# Editing a nanobody against a Sphingobium protein

The target is a putative quinol monooxygenase from Sphingobium, or possibly one domain of it.

Target sequence: MIARHYIIHARQGEEKSVKAGLVELVELARSTPGCRGIDLLHDLDNGCRFFFLETWESVEAHKSAVNPDASALLARLIPLFDGRPEAAYCGKVSTA

Starting nanobody, numbered sequentially like the target: DVQLVESGGGLVQPGGSLRLSCAASGRSVSKYIMGWFRQAPGKEREFVVAIFRDGAKSDAVSLEGRFTISRDNAKNTVYLQINSLRPEDTAVYYCASSIDPDYFLITDEENYEYWGQGTLVTVSS

In silico complex, binder last:
């Protein structure tokens, strides 16, 4: 089991639209085969910054994922982002 | 081995339209993210538009919807329709293929491994 971690910045003035769109994206994408869960966090000190934290069965499951409804929504949200998201594949090191 | 060959560039008048083609070989255009980028003289290469593996499309907001991507799977070809051309659209236009189907990263040129040679579009002033 692995994490796919995104850091997303909304363009100035689009914070509410990005937040609403990402909430909807969580609802659509959480049922994707191989996806184990998604957490959406909003930075309390930076209103434009969001953390989109996915858990997947494997890197291969993430790369092969198909979810047309989620893809269509994401395609509409990307123009509202300020720059490209930061992204990482992460392995769990510790659970406390 | 993936090869991408752009065609259709040239000199056009302001307000005109142009359709660029990107013929792919080695891989099906329907199985990867396909994108268009452009590089104006003295500028960094910038994202124009992409089509996702499942057919969804995303374009740069600054281009005001004047750039439309389409895909013909039977011809293994991707198109860029450019309407209402302006002098600032003068650039070399590149077709690119994604090596990582991560849809969050479609605007990042580092997400694309294969690139065409580019085709020059010049809009007269």
């Amino acid at each position: 089991m692995i994490a796919r971690h995104y850091i997303i910045h909304a363009r100035q003035g689009e914070e509410k639209s990005v937040k609403a769109g990402l909430v909807e994206l969580v609802e659509l994408a959480r049922s994707t085969p191989g996806c184990r869960g998604i957490d959406l966090l909003h930075d309390l000190d930076n209103g434009c910054r969001f953390f989109f934290l996915e858990t997947w069965e494997s890197v291969e499951a993430h790369k092969s994922a198909v979810n047309p409804d989620a893809s269509a929504l994401l395609a509409r949200l990307i123009p509202l982002f300020d720059g490209r998201p930061e992204a990482a594949y992460c392995g769990k090191v510790s659970t406390a | 081995d993936v090869q991408l060959v752009e065609s259709g560039g040239g000199l056009v008048q302001p307000g005109g339209s142009l359709r660029l083609s990107c013929a792919a070989s080695g891989r099906s255009v329907s199985k990867y993210i396909m994108g268009w980028f452009r590089q104006a003289p003295g500028k960094e290469r910038e994202f124009v538009v992409a089509i996702f593996r499942d057919g969804a499309k995303s374009d740069a907001v600054s281009l005001e919807g004047r750039f439309t991507i389409s895909r013909d799977n039977a011809k293994n070809t991707v198109y860029l329709q450019i309407n209402s051309l302006r002098p600032e659209d003068t650039a070399v236009y590149y077709c690119a293929s994604s090596i990582d189907p991560d849809y969050f990263l479609i605007t990042d040129e580092e997400n694309y491994e294969y690139w065409g040679q580019g085709t020059l579009v010049t809009v007269s002033s």

All structures and binding effects here are computed estimates, and none has been tested by experiment.

Trial 1. Changing the binder's phenylalanine 104 to glutamine made predicted affinity much lower. In the starting design, this CDR3 ring sat among the target's Tyr6, Ile8, Leu25, Phe52, Leu74, Phe81 and Pro85, a hydrophobic pocket formed by strands, helices and a loop. The variant could not be placed reliably on the target. A polar amide is probably a poor substitute for a ring in such greasy surroundings.

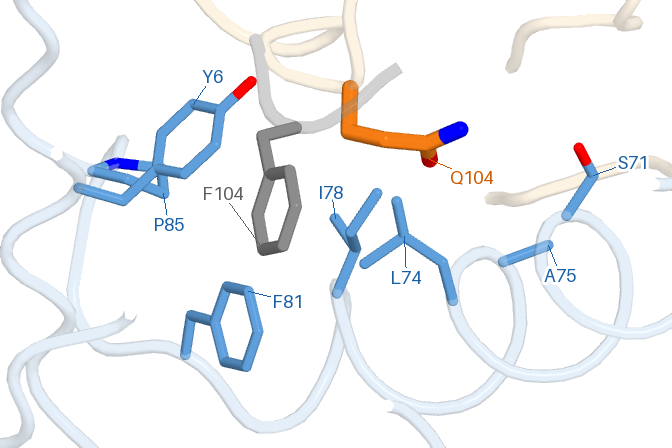
Phenylalanine 104 to glutamine, overlaid on the baseline pose near target Tyr6, Leu74 and Phe81, with the old side chain gray, the new one orange and target residues blue. These views use one predicted model apiece and draw its polar contacts as dashes; the description keeps to bonds found in a majority of the models.

Trial 2. With serine 58 to asparagine, in CDR2, computed binding went down sharply. The serine had rested against Ala75 on a target helix and hydrogen-bonded to its backbone. Asparagine kept the contact but lost the bond, perhaps because its longer side chain put the polar group in the wrong place. The binder's Phe52 and Ile106 also lost touch with target Ala75 and Ile78, respectively.

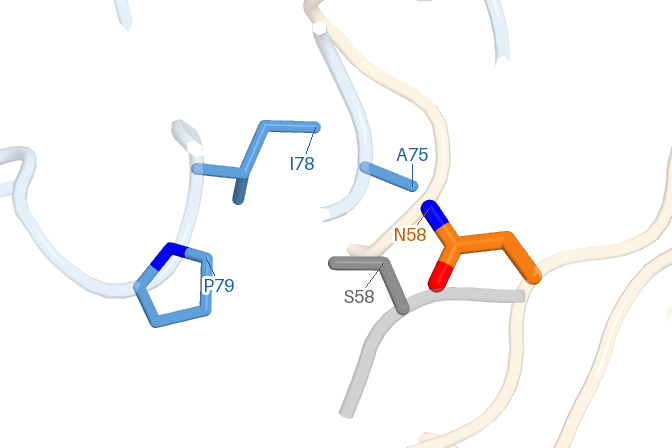
Serine 58 to asparagine, with target Ala75, Ile78 and Pro79.

Trial 3. Two CDR3 edits, aspartate 100 to tryptophan and aspartate 102 to methionine, together ranked far worse. Asp100 had only grazed the target's Lys63, whereas Asp102 had formed a salt bridge with Arg4 and a hydrogen bond with Tyr6, both on a target strand. No dependable pose emerged for the variant. Losing those polar links is a plausible cause, though the bulky tryptophan could also have contributed.

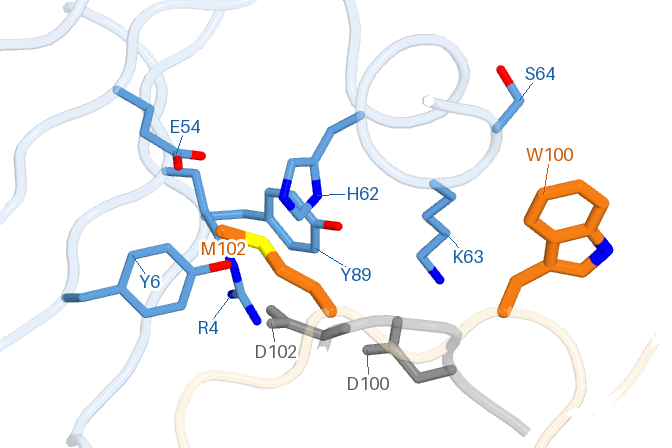
Aspartate 100 to tryptophan and aspartate 102 to methionine, overlaid on the baseline pose near target Arg4, Tyr6 and Lys63.

Trial 4. Pairing aspartate 54 to asparagine in CDR2 with aspartate 108 to asparagine in CDR3 had a strongly negative predicted effect. Residue 54 traded its hydrogen bond to target Ser71 for one to the backbone of Pro68. Residue 108 still lay against Arg84, in a target loop, but without its charge it lost their salt bridge. The binder's Glu110 picked up a bridge to that arginine, apparently without making up for the losses.

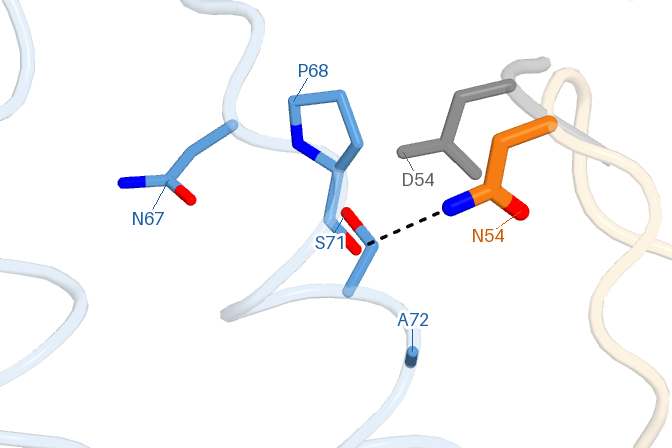
Aspartate 54 to asparagine, with target Pro68 and Ser71.

Trial 5. The modelled interaction got much weaker with phenylalanine 104 to valine. As with glutamine, the pose became too uncertain to read contacts from. Valine is hydrophobic but short, so it probably could not span the pocket from target Tyr6 to Leu74 and Phe81. The site seemed to need bulk as well as nonpolar character.

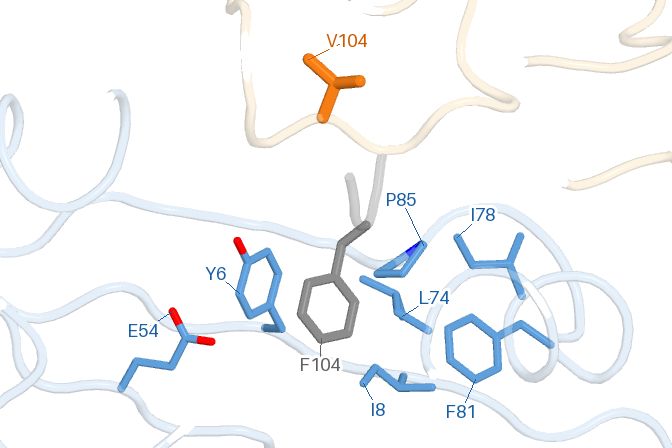
Phenylalanine 104 to valine, overlaid on the baseline pose near target Tyr6, Ile8, Leu74 and Phe81.

Trial 6. Aspartate 108 to methionine lowered predicted affinity substantially. Methionine leaned on the target's Arg84 but could not form the salt bridge, suggesting that the negative charge mattered here. Elsewhere, the binder's Asp100 gained a bridge to target Arg4, while its Phe52 and Ile106 lost their contacts with target Ala75 and Ile78.

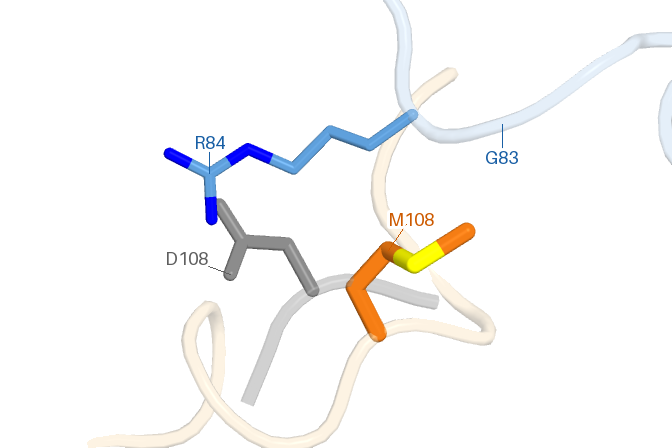
Aspartate 108 to methionine, with target Gly83 and Arg84.

Trial 7. Changing the binder's phenylalanine 52 to glutamine ranked worse. This CDR2 ring had covered Ser71 and Ala75 on the target helix. Glutamine offered a hydrogen bond to Ser71 instead, which was probably worth less than the flat nonpolar surface it replaced. The starting design remained the baseline.

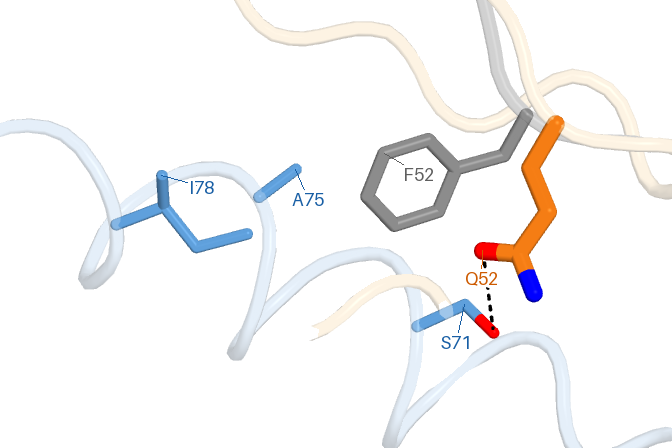
Binder phenylalanine 52 to glutamine, with target Ser71, Ala75 and Ile78.

Trial 8. Computed binding went up with tyrosine 103 to proline, which became part of the baseline. Tyrosine had lain against target Ser71, while proline met Leu74, a hydrophobic residue lining the pocket. Proline also restricts the backbone and may have steadied CDR3 beside the binder's Phe104. Meanwhile, the binder's Asp100 gained a salt bridge to target Arg4, and its Leu105 drew away from target Pro85.

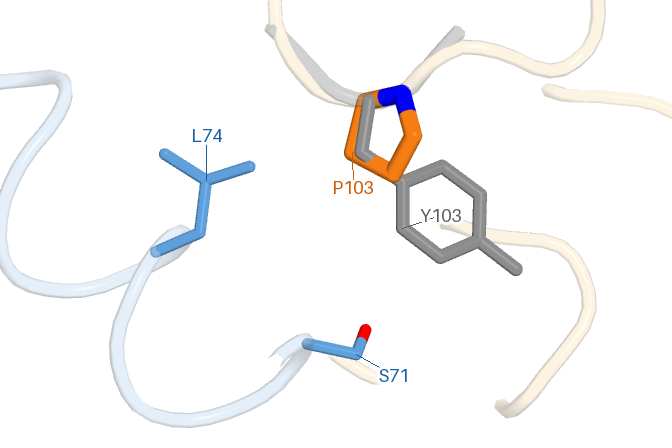
Tyrosine 103 to proline, with target Ser71 and Leu74.

Trial 9. For serine 58 to alanine, the predicted effect was large and negative. Alanine still touched target Ala75, but it had no hydroxyl to bond with the backbone there. New contacts elsewhere, including a salt bridge from binder Glu110 to target Arg84, did not rescue the design. Since alanine is smaller than serine, the missing hydrogen bond was a likelier explanation than crowding.

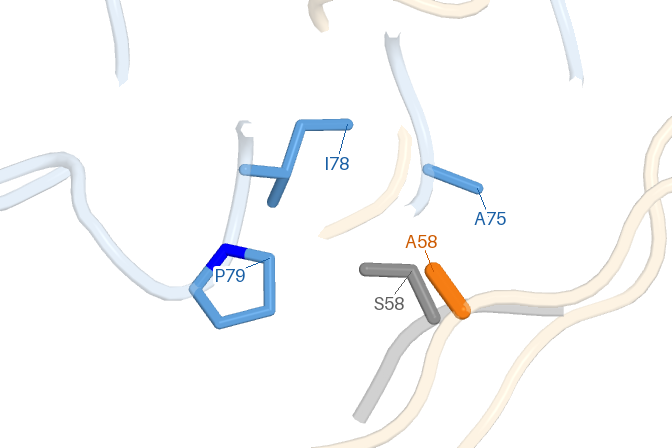
Serine 58 to alanine, with target Ala75, Ile78 and Pro79.

Trial 10. Phenylalanine 104 to tryptophan made the modelled interaction stronger. The larger ring system kept the contacts with target Tyr6, Ile8, Leu25, Phe52, Leu74 and Phe81, and also reached Leu22 and Pro85. It appeared to fill the pocket more completely, consistent with the poor showing of glutamine and valine. Trp104 joined Pro103 in the baseline.

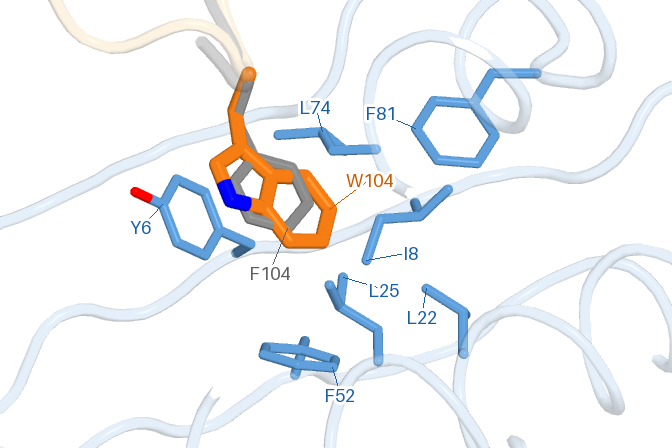
Phenylalanine 104 to tryptophan, with target Tyr6, Ile8, Leu22, Leu25, Phe52, Leu74 and Phe81.

Trial 11. Next door in CDR3, leucine 105 to phenylalanine sent computed binding steeply down. Leucine had only brushed the target's Arg4, Pro85 and Ala87, while the ring pressed against Tyr6, Arg84, Pro85 and Ala87. Despite this added contact, the salt bridge from binder Asp100 to target Arg4 disappeared. The extra bulk may have nudged the loop out of its preferred position.

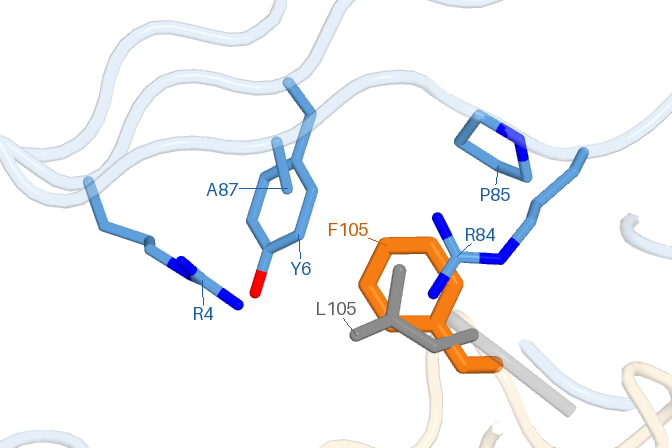
Leucine 105 to phenylalanine, with target Arg4, Tyr6, Arg84, Pro85 and Ala87.

Trial 12. Predicted affinity was far lower with serine 58 to lysine. The long side chain lay along target Ala75 and Pro79, but the backbone hydrogen bond was gone, as was the contact between binder Ile106 and target Ile78. Asparagine, alanine and lysine differ widely, yet each lost the same bond, pointing to the placement of serine's hydroxyl as the important feature.

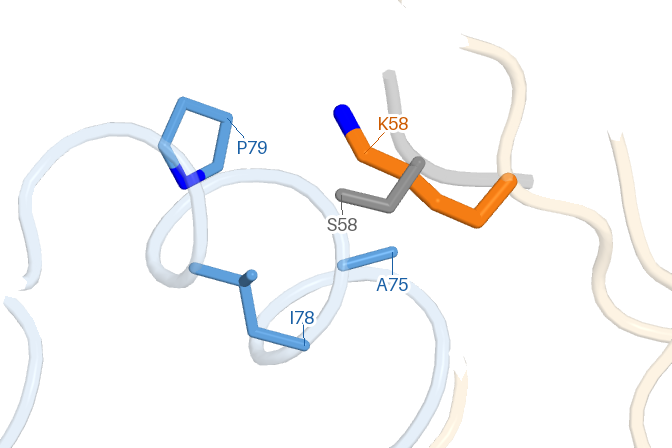
Serine 58 to lysine, with target Ala75, Ile78 and Pro79.

Trial 13. Aspartate 54 to asparagine, this time alone, ranked much worse. Again the residue left target Ser71 and bonded to the backbone of Pro68. The binder also lost Arg53's hydrogen bond to the target's Lys63 backbone and Asp100's bridge to Arg4. Asparagine can donate hydrogen bonds where aspartate only accepts them, which may explain the switch of partner. This edit could therefore have accounted for some of the decline in trial 4.

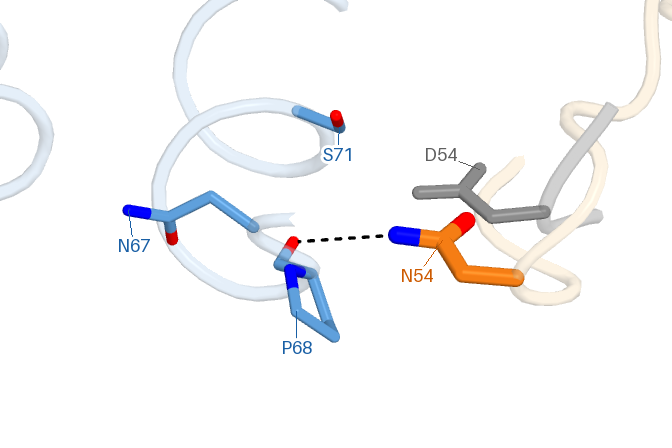
Aspartate 54 to asparagine, with target Asn67, Pro68 and Ser71.

Trial 14. With leucine 105 to tyrosine, the modelled interaction became considerably weaker. Where leucine had made only light contact, tyrosine lay against target Arg84, Pro85 and Ala87 and hydrogen-bonded to the backbone of the last two. Those gains do not explain the result. As with phenylalanine, binder Asp100 lost its bridge to target Arg4, hinting that a ring here disturbed the rest of CDR3.

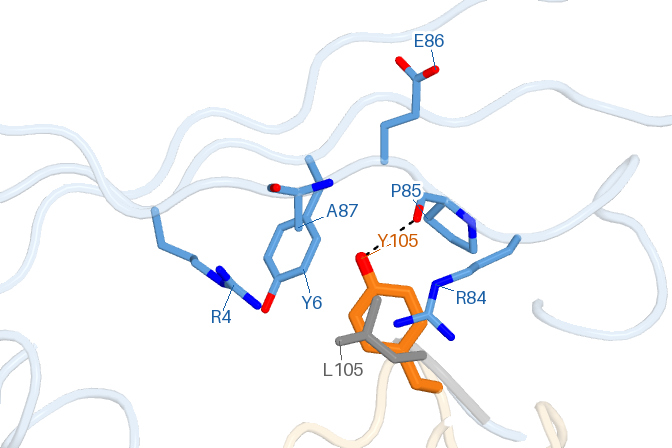
Leucine 105 to tyrosine, with target Arg4, Arg84, Pro85 and Ala87.

Trial 15. Combining aspartate 100 to isoleucine with leucine 105 to phenylalanine had a markedly negative predicted effect. Isoleucine gave up the salt bridge to target Arg4 and found no lasting partner, while the ring rested on target Pro85 and Ala87. Phe105 had already fared badly alone, so the isoleucine's own effect remained unclear.

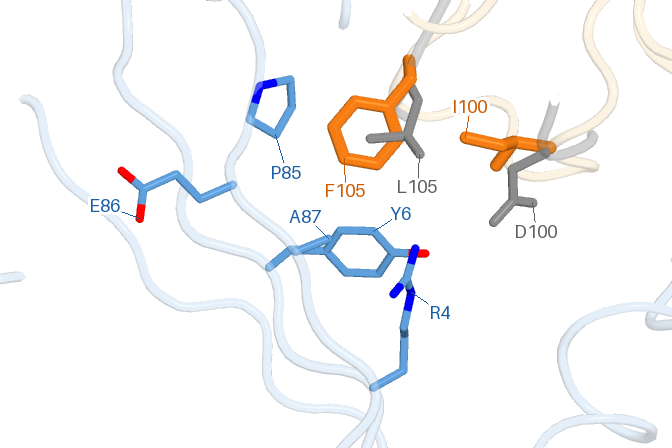
Aspartate 100 to isoleucine and leucine 105 to phenylalanine, with target Arg4, Pro85 and Ala87.

Trial 16. Lysine 57 to threonine in CDR2, together with proline 101 to asparagine in CDR3, raised predicted affinity, and both edits were kept. Residue 57 only skimmed target Ala75 before and after, and residue 101 had no consistent target contact in either form. The binder's Leu105 did settle against target Ala87, but the contacts otherwise say little about the gain. A change in loop shape is possible, and neither edit can be credited alone.

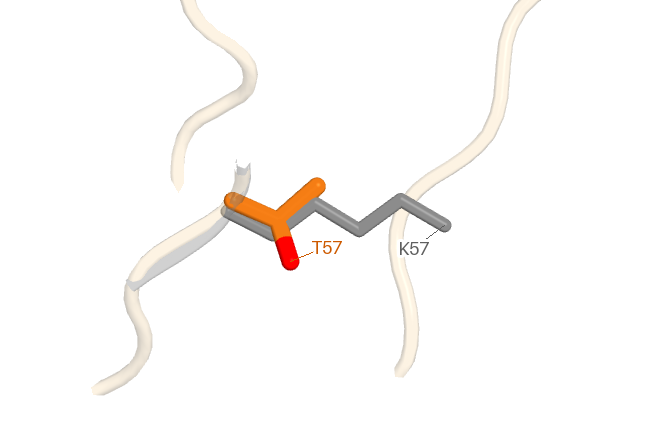
Lysine 57 to threonine, with no target residue near enough to be drawn.

That variant was the best overall. Carrying Thr57, Asn101, Pro103 and Trp104, it ranked far better than the starting design, and its interface was predicted with confidence.

Final sequence: DVQLVESGGGLVQPGGSLRLSCAASGRSVSKYIMGWFRQAPGKEREFVVAIFRDGATSDAVSLEGRFTISRDNAKNTVYLQINSLRPEDTAVYYCASSIDNDPWLITDEENYEYWGQGTLVTVSS

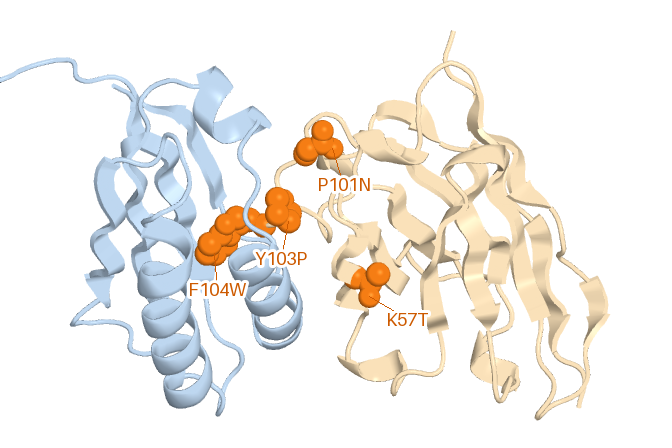
The final complex, with the target pale blue, the binder pale orange and side chains that differ from the start as orange spheres.

For this target, the predictions favor a large aromatic at binder position 104 to fill the hydrophobic pocket, with tryptophan the best of those tried. Beside it, they favor proline at 103 against target Leu74 and a modest leucine at 105 near target Ala87. Acidic side chains meet the target's arginines: Asp108 pairs with Arg84, and Asp102, never edited alone, pairs with Arg4 and bonds to Tyr6.

Along the target helix, the models prefer the binder's Phe52 over Ser71 and Ala75, its Asp54 bonded to Ser71, and its Ser58 bonded to the Ala75 backbone. They argue against a small or polar residue at binder position 104, an aromatic ring at 105, and edits that give up the salt bridges at 102 and 108 or the hydrogen bonds at 54 and 58, even when new contacts appear in exchange.